# Designing a nanobody against PcaR

The target is the Pca regulon transcriptional regulator PcaR, from Alphaproteobacteria.

Target sequence: MSDKDPYSVPGLVRGLTLLQTFTPQRPEQTMAQLAQTLGITRSAVFRTVHTLVQEGFLLPVRDGNHFRLGPAVLRVSYGYLASRELLEVAQKPLEALRDAQDWSGHLGVLDGRHILYLIRLPASDGLSSLVHVGSRLPATMTAMGRVLLSRKTEPQIRRLLEGQPKAATEKALAAWRKDSASPSVIHNGSFETGLCSVAAPIHDMSGEVVAAISATKQTDTVPASVEREVLKTAYAISRAMGWNAPAP

Starting nanobody, numbered sequentially along the chain: QVQLQESGGGLVQAGGSLRLSCAASERTLNDYAVGWFRQGPGKEREFAAAIFWIGGIAYYADSVKGRFTISRDNDKNTVYLQMNSLKPDDTAVYYCAAAFFLESAGRILESDANYWGQGTQVTVSS

The two are predicted to dock like this:
């Protein structure tokens, strides 16, 4: 018997999966490439592509042998972004943080095991903010992701770590315990050089953590003043979201 | 289980170029950082470059920045290290490594690496 959800609609899943194969590094694909990537027959991919073209999610380009994402993708993404109060209240405080500190600023939310970037505000160094809005990075490897994971329960974290080597699991659990006890997560680049990041949680009116902000720069350490300003900015955004906790 | 296999090593004259490849057995690397370490004669193994699989963000050791470029190919499940302007000091065994969790931003510490390749020799002659 299949392990699939009996309410799943395979054709819909296939179409959504197909759309997600397009990236900035691979903005155009042929029918053959899509079939190969999805591991399905040419006739199955043809019908899927035909539907997506008719619905505006794909555009045929060149001689019709290549396809790009179509404008319907933007219409769907705009509905998501425009409905988020978080983006409206976070923009200006993050701009102020970036401008005052000259550290790149970000806002992100969890999407499964990844941090999804919703605001990107590069500072003067440029290199410390190479992500784009809509980019996803592993939550376990970013300061923002670690902040958001730190608010999950131990059973939830253990489920996320299933199938990983024991050494990786123990490191991740140790980090989770430490992060759960801290108001911020500092992600130092190295003892000598590297990319530094400091992240803090955003709470909504219920008190739940719904997002994280970060400041990032290519430097040796996170200064205490930068950590303090990130925490103050996170608090200001959380208050604007209706969080009623007293000021730190 | 991730299995990593390096290729592309060899002998090259100073100033030359080589491209290393690291093929991964696991097709879903979205939760991983993948990168390269190297170990020169009589030296400890050191970090060279890494890329977050999802997002494609790359980081480099200072000793190779500007000369080496790391990239990945989703379709082939492969990481590449393009090495230009090679110096005799770049002579080393190059190891591919993958990590699920990083203690430091953008750098795989040797202790972070969960999976290692067998290594490929690069020799830069003067």
């Amino acid at each position: 018997m299949s392990d699939k959800d009996p309410y799943s609609v395979p054709g819909l899943v296939r179409g959504l999966t197909l759309l997600q194969t397009f990236t900035p590094q691979r903005p155009e694909q042929t029918m053959a490439q899509l079939a190969q990537t999805l591991g399905i027959t040419r006739s199955a991919v043809f019908r899927t592509v035909h539907t997506l073209v008719q619905e505006g999610f794909l555009l045929p380009v060149r001689d019709g042998n290549h396809f790009r994402l179509g404008p319907a993708v933007l219409r769907v993404s705009y509905g998501y972004l425009a409905s988020r109060e978080l983006l409206e209240v976070a923009q200006k405080p993050l701009e102020a943080l970036r401008d005052a500190q000259d550290w790149s600023g970000h806002l992100g939310v969890l999407d499964g095991r990844h941090i999804l970037y919703l605001i990107r505000l590069p500072a003067s160094d440029g290199l410390s903010s190479l992500v784009h809005v809509g980019s996803r990075l592993p939550a376990t490897m970013t300061a923002m992701g670690r902040v958001l994971l730190s608010r999950k329960t131990e059973p939830q974290i253990r489920r996320l770590l299933e199938g990983q080597p024991k050494a990786a699991t123990e490191k991740a659990l140790a980090a989770w315990r430490k992060d759960s006890a801290s108001p911020s997560v500092i992600h130092n680049g190295s003892f000598e050089t590297g990319l530094c990041s400091v992240a803090a949680p955003i709470h909504d009116m219920s008190g739940e953590v719904v997002a994280a902000i970060s400041a990032t720069k290519q430097t040796d350490t996170v200064p205490a003043s930068v950590e303090r300003e990130v925490l103050k900015t996170a608090y200001a955004i959380s208050r604007a979201m209706g969080w009623n906790a007293p000021a730190p | 289980q991730v299995q990593l296999q390096e290729s592309g090593g060899g002998l090259v004259q100073a100033g030359g170029s080589l491209r290393l490849s690291c093929a991964a057995s696991e097709r879903t690397l979205n939760d991983y950082a993948v990168g390269w370490f190297r170990q020169g004669p009589g030296k400890e193994r050191e970090f060279a470059a890494a890329i977050f699989w999802i997002g494609g963000i790359a980081y480099y050791a200072d000793s190779v920045k500007g000369r080496f470029t790391i990239s990945r190919d989703n379709d082939k499940n492969t990481v590449y290290l393009q090495m230009n302007s090679l110096k005799p000091d770049d002579t080393a065994v190059y190891y591919c490594a993958a990590a699920f969790f990083l203690e430091s931003a953008g750098r795989i510490l040797e202790s972070d690496a969960n999976y290692w390749g067998q290594g490929t020799q690069v020799t830069v002659s003067s």

Every structure and binding effect here is a model's plausible estimate, not a measurement.

## Mutant 1

Q: The starting nanobody has no reliable pose, so its contacts are unknown. Claim: D31->E/I54->V, in CDR1 and CDR2, improves predicted binding. Agree or disagree?

A: Disagree; it is predicted to bind worse. The pose remains uncertain, leaving no contacts to explain why.

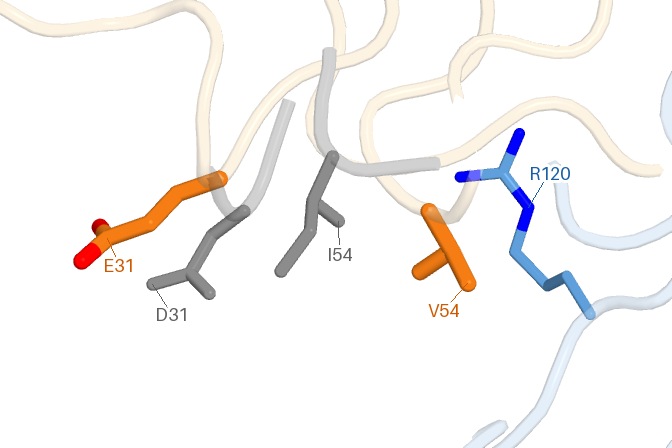
D31->E/I54->V overlaid near target R120, with old side chains gray, new ones orange and target residues blue. Throughout, dashed lines are the polar contacts of just the one model drawn; the text counts only contacts that most of the models share.

## Mutant 2

Q: Does A33->F, at a CDR1 position with no known partner, weaken or strengthen predicted binding?

A: It weakens predicted binding, again without a dependable pose to interpret.

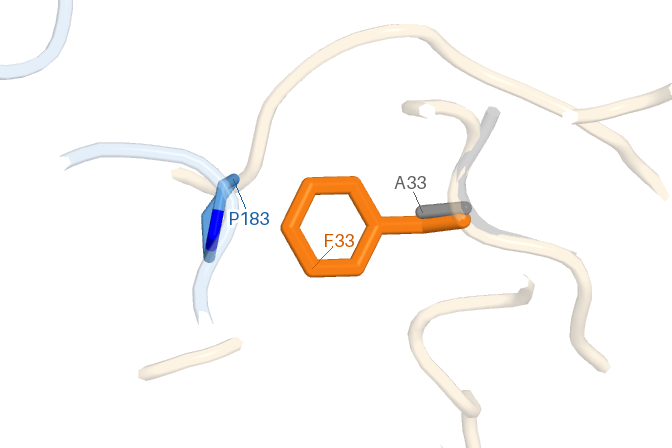
A33->F overlaid near target P183.

## Mutant 3

Q: What is the net predicted effect of G55->D, in the still unplaced CDR2?

A: A net gain in predicted binding. A defined pose emerges, with D55 hydrogen-bonding to the backbone of target R136, probably anchoring the loop as glycine could not. This becomes the working design.

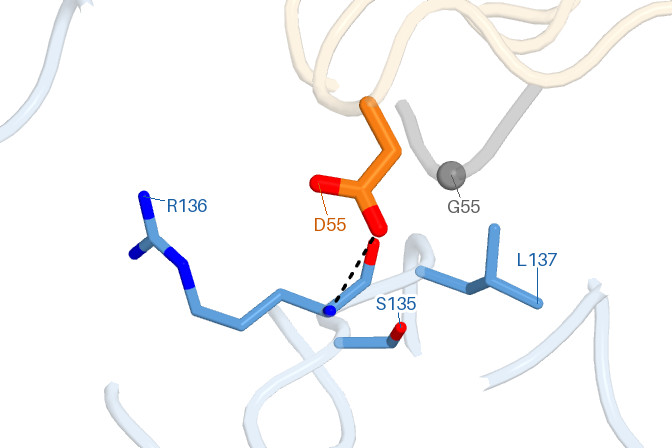
G55->D beside target S135, R136 and L137.

## Mutant 4

Q: D31 forms a salt bridge with target R113 and a hydrogen bond with H114. I54 rests against target H114, R136 and P138, while CDR3's E103 grazes target R146 and H187. Claim: D31->W/I54->E/E103->S improves predicted binding. Agree or disagree?

A: Disagree; it is predicted to bind far worse, with no reliable pose. Losing D31's polar bonds or I54's hydrophobic packing could be responsible.

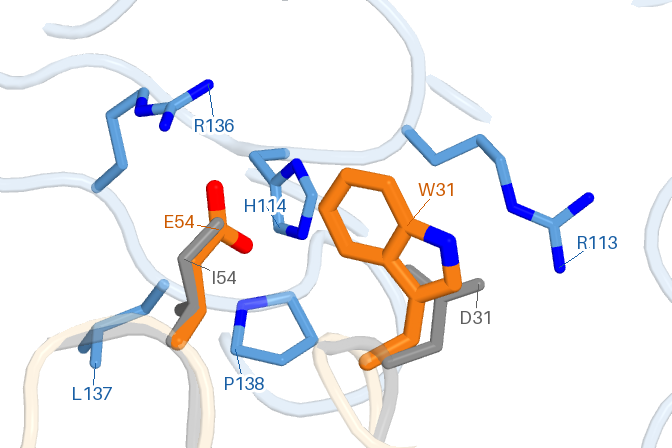
D31->W/I54->E overlaid near target R113, H114, R136 and P138.

## Mutant 5

Q: In CDR3, S104 brushes target H187 and N188, A105 skims target M141, H187, L195 and S197, and N114 lies against target A168. Does S104->N/A105->E/N114->D weaken or strengthen predicted binding?

A: It strengthens predicted binding, and all three are kept. E105 packs against target T142, H187 and L195, hydrogen-bonding to S197, the A143 backbone and, through its own backbone, H187. N104 meets target H187 and D114 meets target P165, although D112 loses its salt bridge to target K171. Glutamate plausibly reaches polar partners that alanine cannot, but its contribution is not isolated.

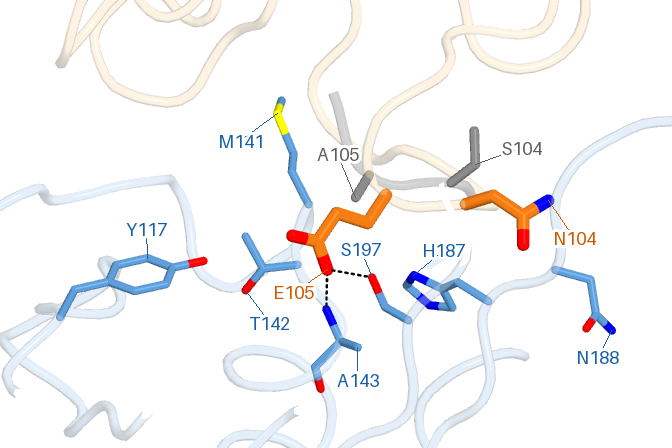
S104->N/A105->E among target T142, A143, H187 and S197.

## Mutant 6

Q: F101, in CDR3, nestles among target R146, K171, A172 and A175, and D114 touches target P165. What is the net predicted effect of F101->M/D114->M?

A: A large net loss in predicted binding, and the pose becomes uncertain. Flexible methionine may fill the ring's niche poorly, though either replacement could matter.

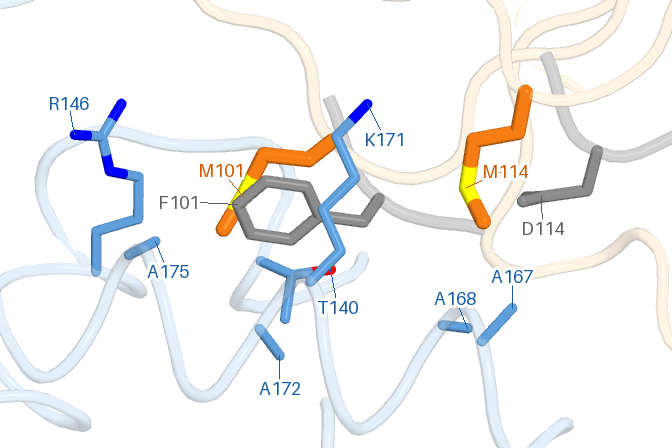
F101->M/D114->M near target R146, K171, A172 and A175.

## Mutant 7

Q: CDR2's A58 grazes target L130, F101 occupies that same niche, and CDR3's Y115 leans on target P165. Claim: A58->S/F101->W/Y115->M improves predicted binding. Agree or disagree?

A: Disagree; predicted binding is far worse, without a trustworthy pose. The niche may fit phenylalanine specifically, but neither F101 replacement comes alone.

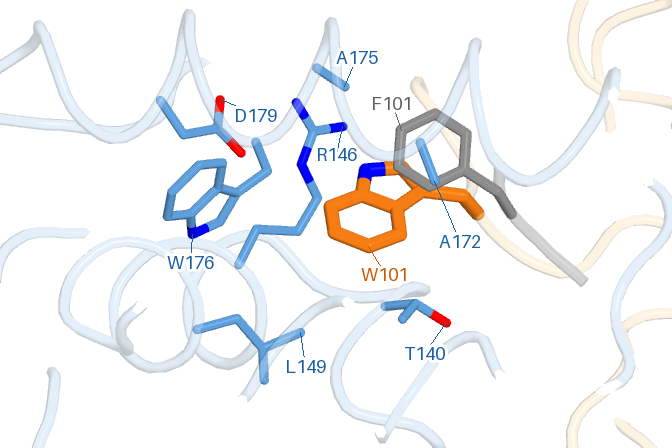
F101->W near target R146, A172, A175 and W176.

## Mutant 8

Q: L109, in CDR3, makes no lasting target contact. Does L109->R weaken or strengthen predicted binding?

A: It strengthens predicted binding and is carried forward. R109 has no consistent partner either. D55 now packs against target R136, but the contacts offer no direct explanation.

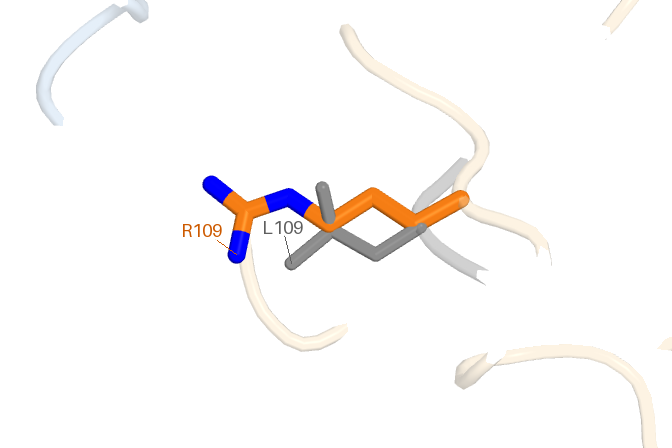
L109->R, with no target residue close enough to draw.

## Mutant 9

Q: CDR1's Y32 hydrogen-bonds to target Q164, CDR2's F52 covers target L137 and M141, and N104 touches target H187. What is the net predicted effect of Y32->R/F52->W/N104->H?

A: A large net loss in predicted binding, with no dependable pose. Tryptophan might crowd the hydrophobic patch, though the three replacements cannot be separated.

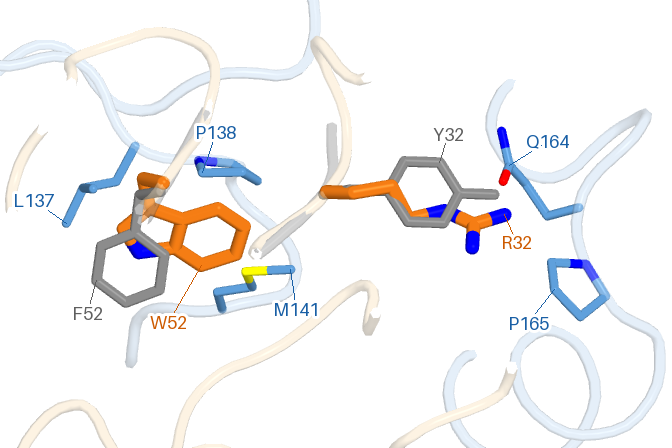
Y32->R/F52->W overlaid near target L137, M141 and Q164.

## Mutant 10

Q: D55 holds target R136, E103's backbone bonds to target R146, and E105 bonds to target A143, H187 and S197. Claim: D55->S/E103->K/E105->T improves predicted binding. Agree or disagree?

A: Disagree; it is predicted to bind far worse and has no settled pose. The shorter side chains probably miss their partners, and lysine may be repelled near target R146.

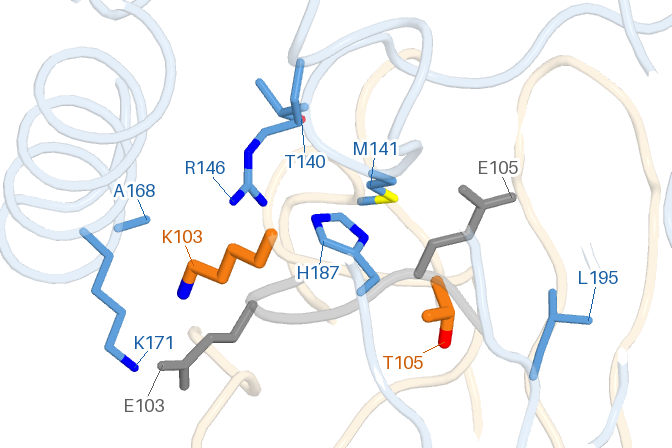
E103->K/E105->T overlaid near target R146, K171, H187 and L195.

## Mutant 11

Q: D31 pairs with target R113 and H114. Does D31->T alone weaken or strengthen predicted binding?

A: It greatly weakens predicted binding, and the pose is no longer reliable. Neutral, branched threonine apparently cannot reproduce aspartate's polar contacts.

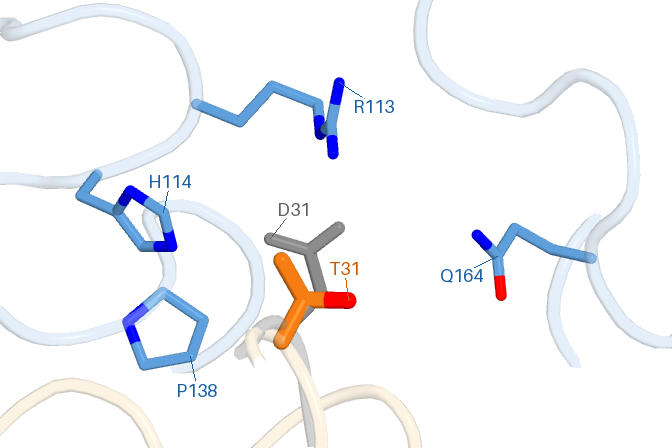
D31->T overlaid near target R113 and H114.

## Mutant 12

Q: Y32 hydrogen-bonds to target Q164, and CDR2's Y59 rests on target L130. What is the net predicted effect of Y32->P/Y59->R?

A: A net gain in predicted binding, so both join the working design. P32 grazes target M141, and R59 retains target L130. N30, F100 and F101 gain packing against target Q164, P165 and A168, respectively. However, D31 loses its salt bridge, and N30 and I54 lose contacts with target H114. Proline may reshape CDR1 favorably, although neither replacement is tested alone.

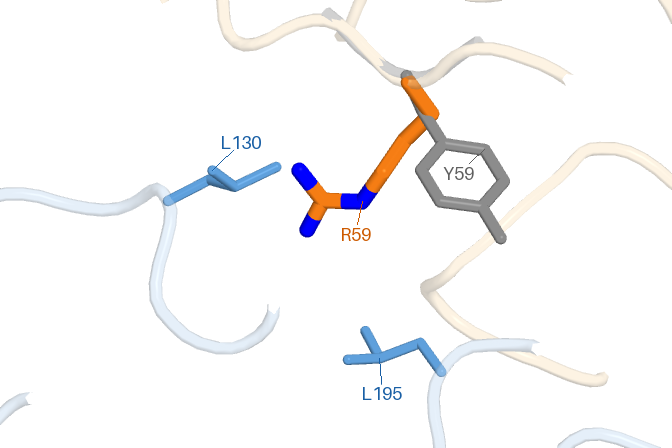
Y59->R overlaid near target L130 and L195.

## Mutant 13

Q: CDR1's N30 touches target Q164, and CDR3's L102 touches target M141. E105 packs against target T142 and L195 and bonds to the A143 backbone. Claim: N30->Y/L102->V/E105->F improves predicted binding. Agree or disagree?

A: Disagree; predicted binding is far worse. Y30 meets target R113 and Q164, V102 keeps target M141, and F105 meets target M141, T142 and H187. Yet the bond to target A143 disappears, as do CDR2 contacts with target V131, R136 and L137. Nonpolar bulk seems a poor substitute for glutamate's hydrogen bonding.

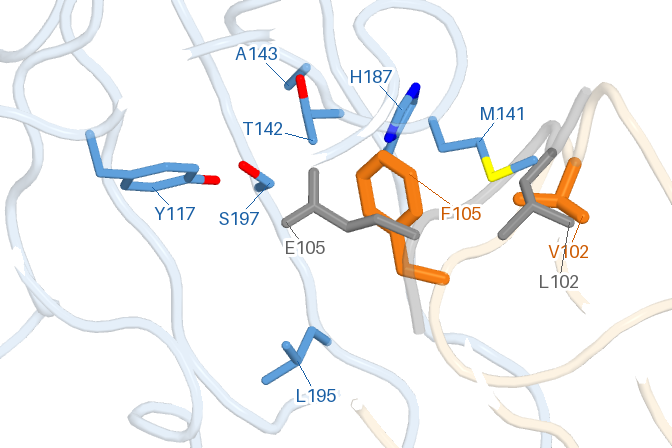
L102->V/E105->F among target M141, T142, A143 and H187.

## Mutant 14

Q: R59 lies against target L130. Does R59->S weaken or strengthen predicted binding?

A: It weakens predicted binding. S59 has no stable contact, and N104 loses a hydrogen bond to target L195's backbone. Serine is probably too short for a leucine that both tyrosine and arginine reach.

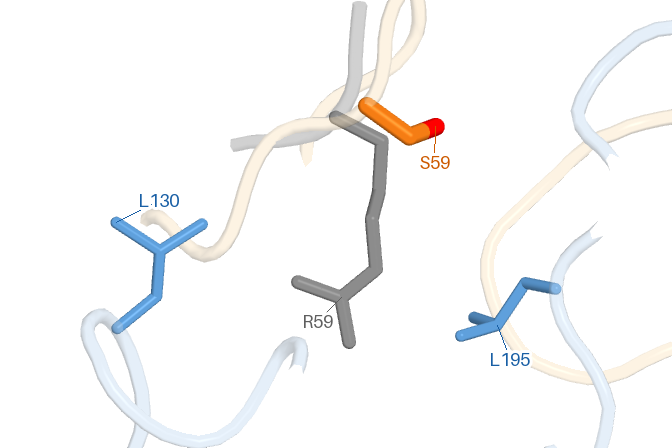
R59->S near target L130 and L195.

## Mutant 15

Q: N30 touches target Q164, while E105 engages target T142, A143 and L195. What is the net predicted effect of N30->S/E105->G?

A: A large net loss in predicted binding. S30 finds no lasting partner, and G105 only skims target M141, H187 and T193. R107 gains target E192, but D55 and N104 lose hydrogen bonds to the target backbone. Removing glutamate may loosen both loops.

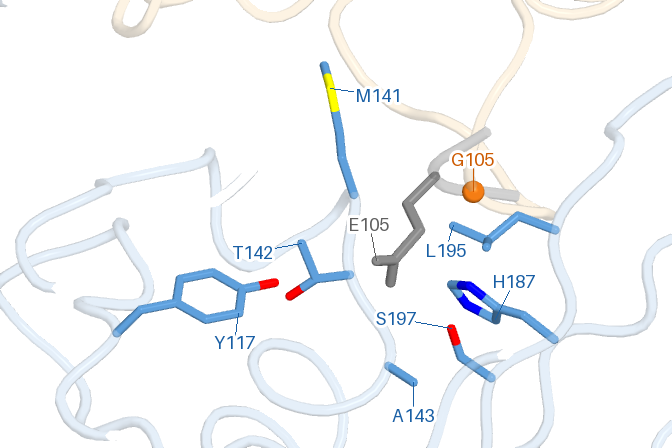
E105->G among target M141, T142, A143 and H187.

## Mutant 16

Q: N30 still touches target Q164. Claim: N30->S alone improves predicted binding. Agree or disagree?

A: Disagree; predicted binding is about equal, and the working design keeps N30. S30 brushes target R113, while N104 gains packing against target H187. This tolerance implicates E105->G in the previous mutant's loss.

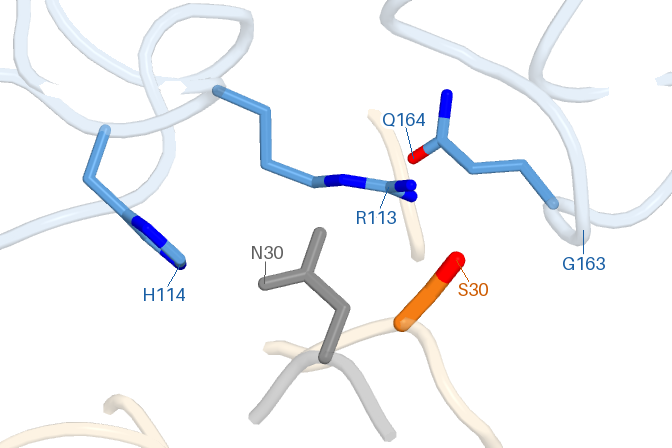
N30->S near target R113 and Q164.

## Mutant 17

Q: A33 grazes target M141, while D55 hydrogen-bonds to target S135 and the R136 backbone. Does A33->L/D55->E weaken or strengthen predicted binding?

A: It strengthens predicted binding, and both are kept. L33 packs against target M141. E55 preserves both bonds, adds one to target H132, packs against target L137 and bonds through its backbone to target Q25. N104 and E105 lose contacts with target L195, and I57 with target L137. Extra reach plausibly helps at either replaced position.

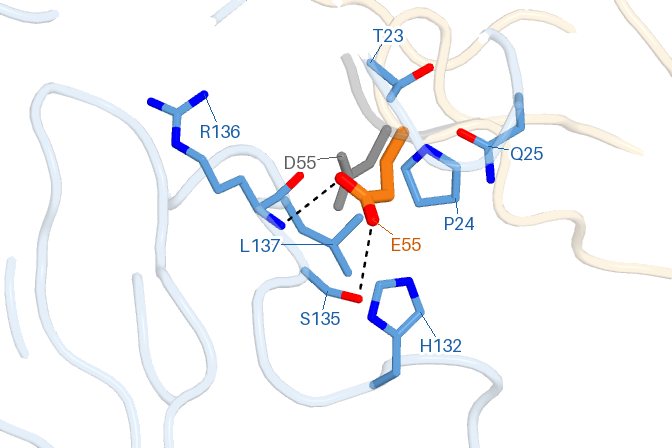
D55->E among target Q25, H132, S135 and R136.

## What PcaR wants from a binder

The best design comes from mutant 17 and is predicted to bind far better than the start, with a confidently modelled interface.

Final sequence: QVQLQESGGGLVQAGGSLRLSCAASERTLNDPLVGWFRQGPGKEREFAAAIFWIEGIARYADSVKGRFTISRDNDKNTVYLQMNSLKPDDTAVYYCAAAFFLENEGRIRESDADYWGQGTQVTVSS

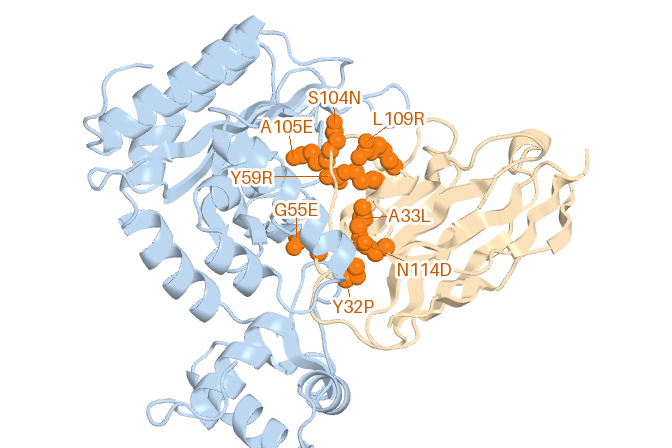
The final complex, with the target pale blue, the binder pale orange and side chains that differ from the start as orange spheres.

The predictions favor acidic hydrogen-bond acceptors at three binder positions: E55 against target H132, S135 and R136, E105 against target A143 and S197, and D31 against target H114. E103 and D114 add salt bridges to target K178 and K171.

They also favor moderately sized hydrophobic side chains, with L33, F52 and L102 around target M141, and F101 between target R146 and the helix bearing A172 and A175. Position 59 appears to prefer a long side chain, although its contact with target L130 is absent from the final model. R109 helps for unclear reasons, and position 30 tolerates serine.

The predictions argue against threonine at 31, serine at 59 and giving up glutamate at 105. Replacing F52 or F101 also looks risky, though that evidence comes only from combined replacements.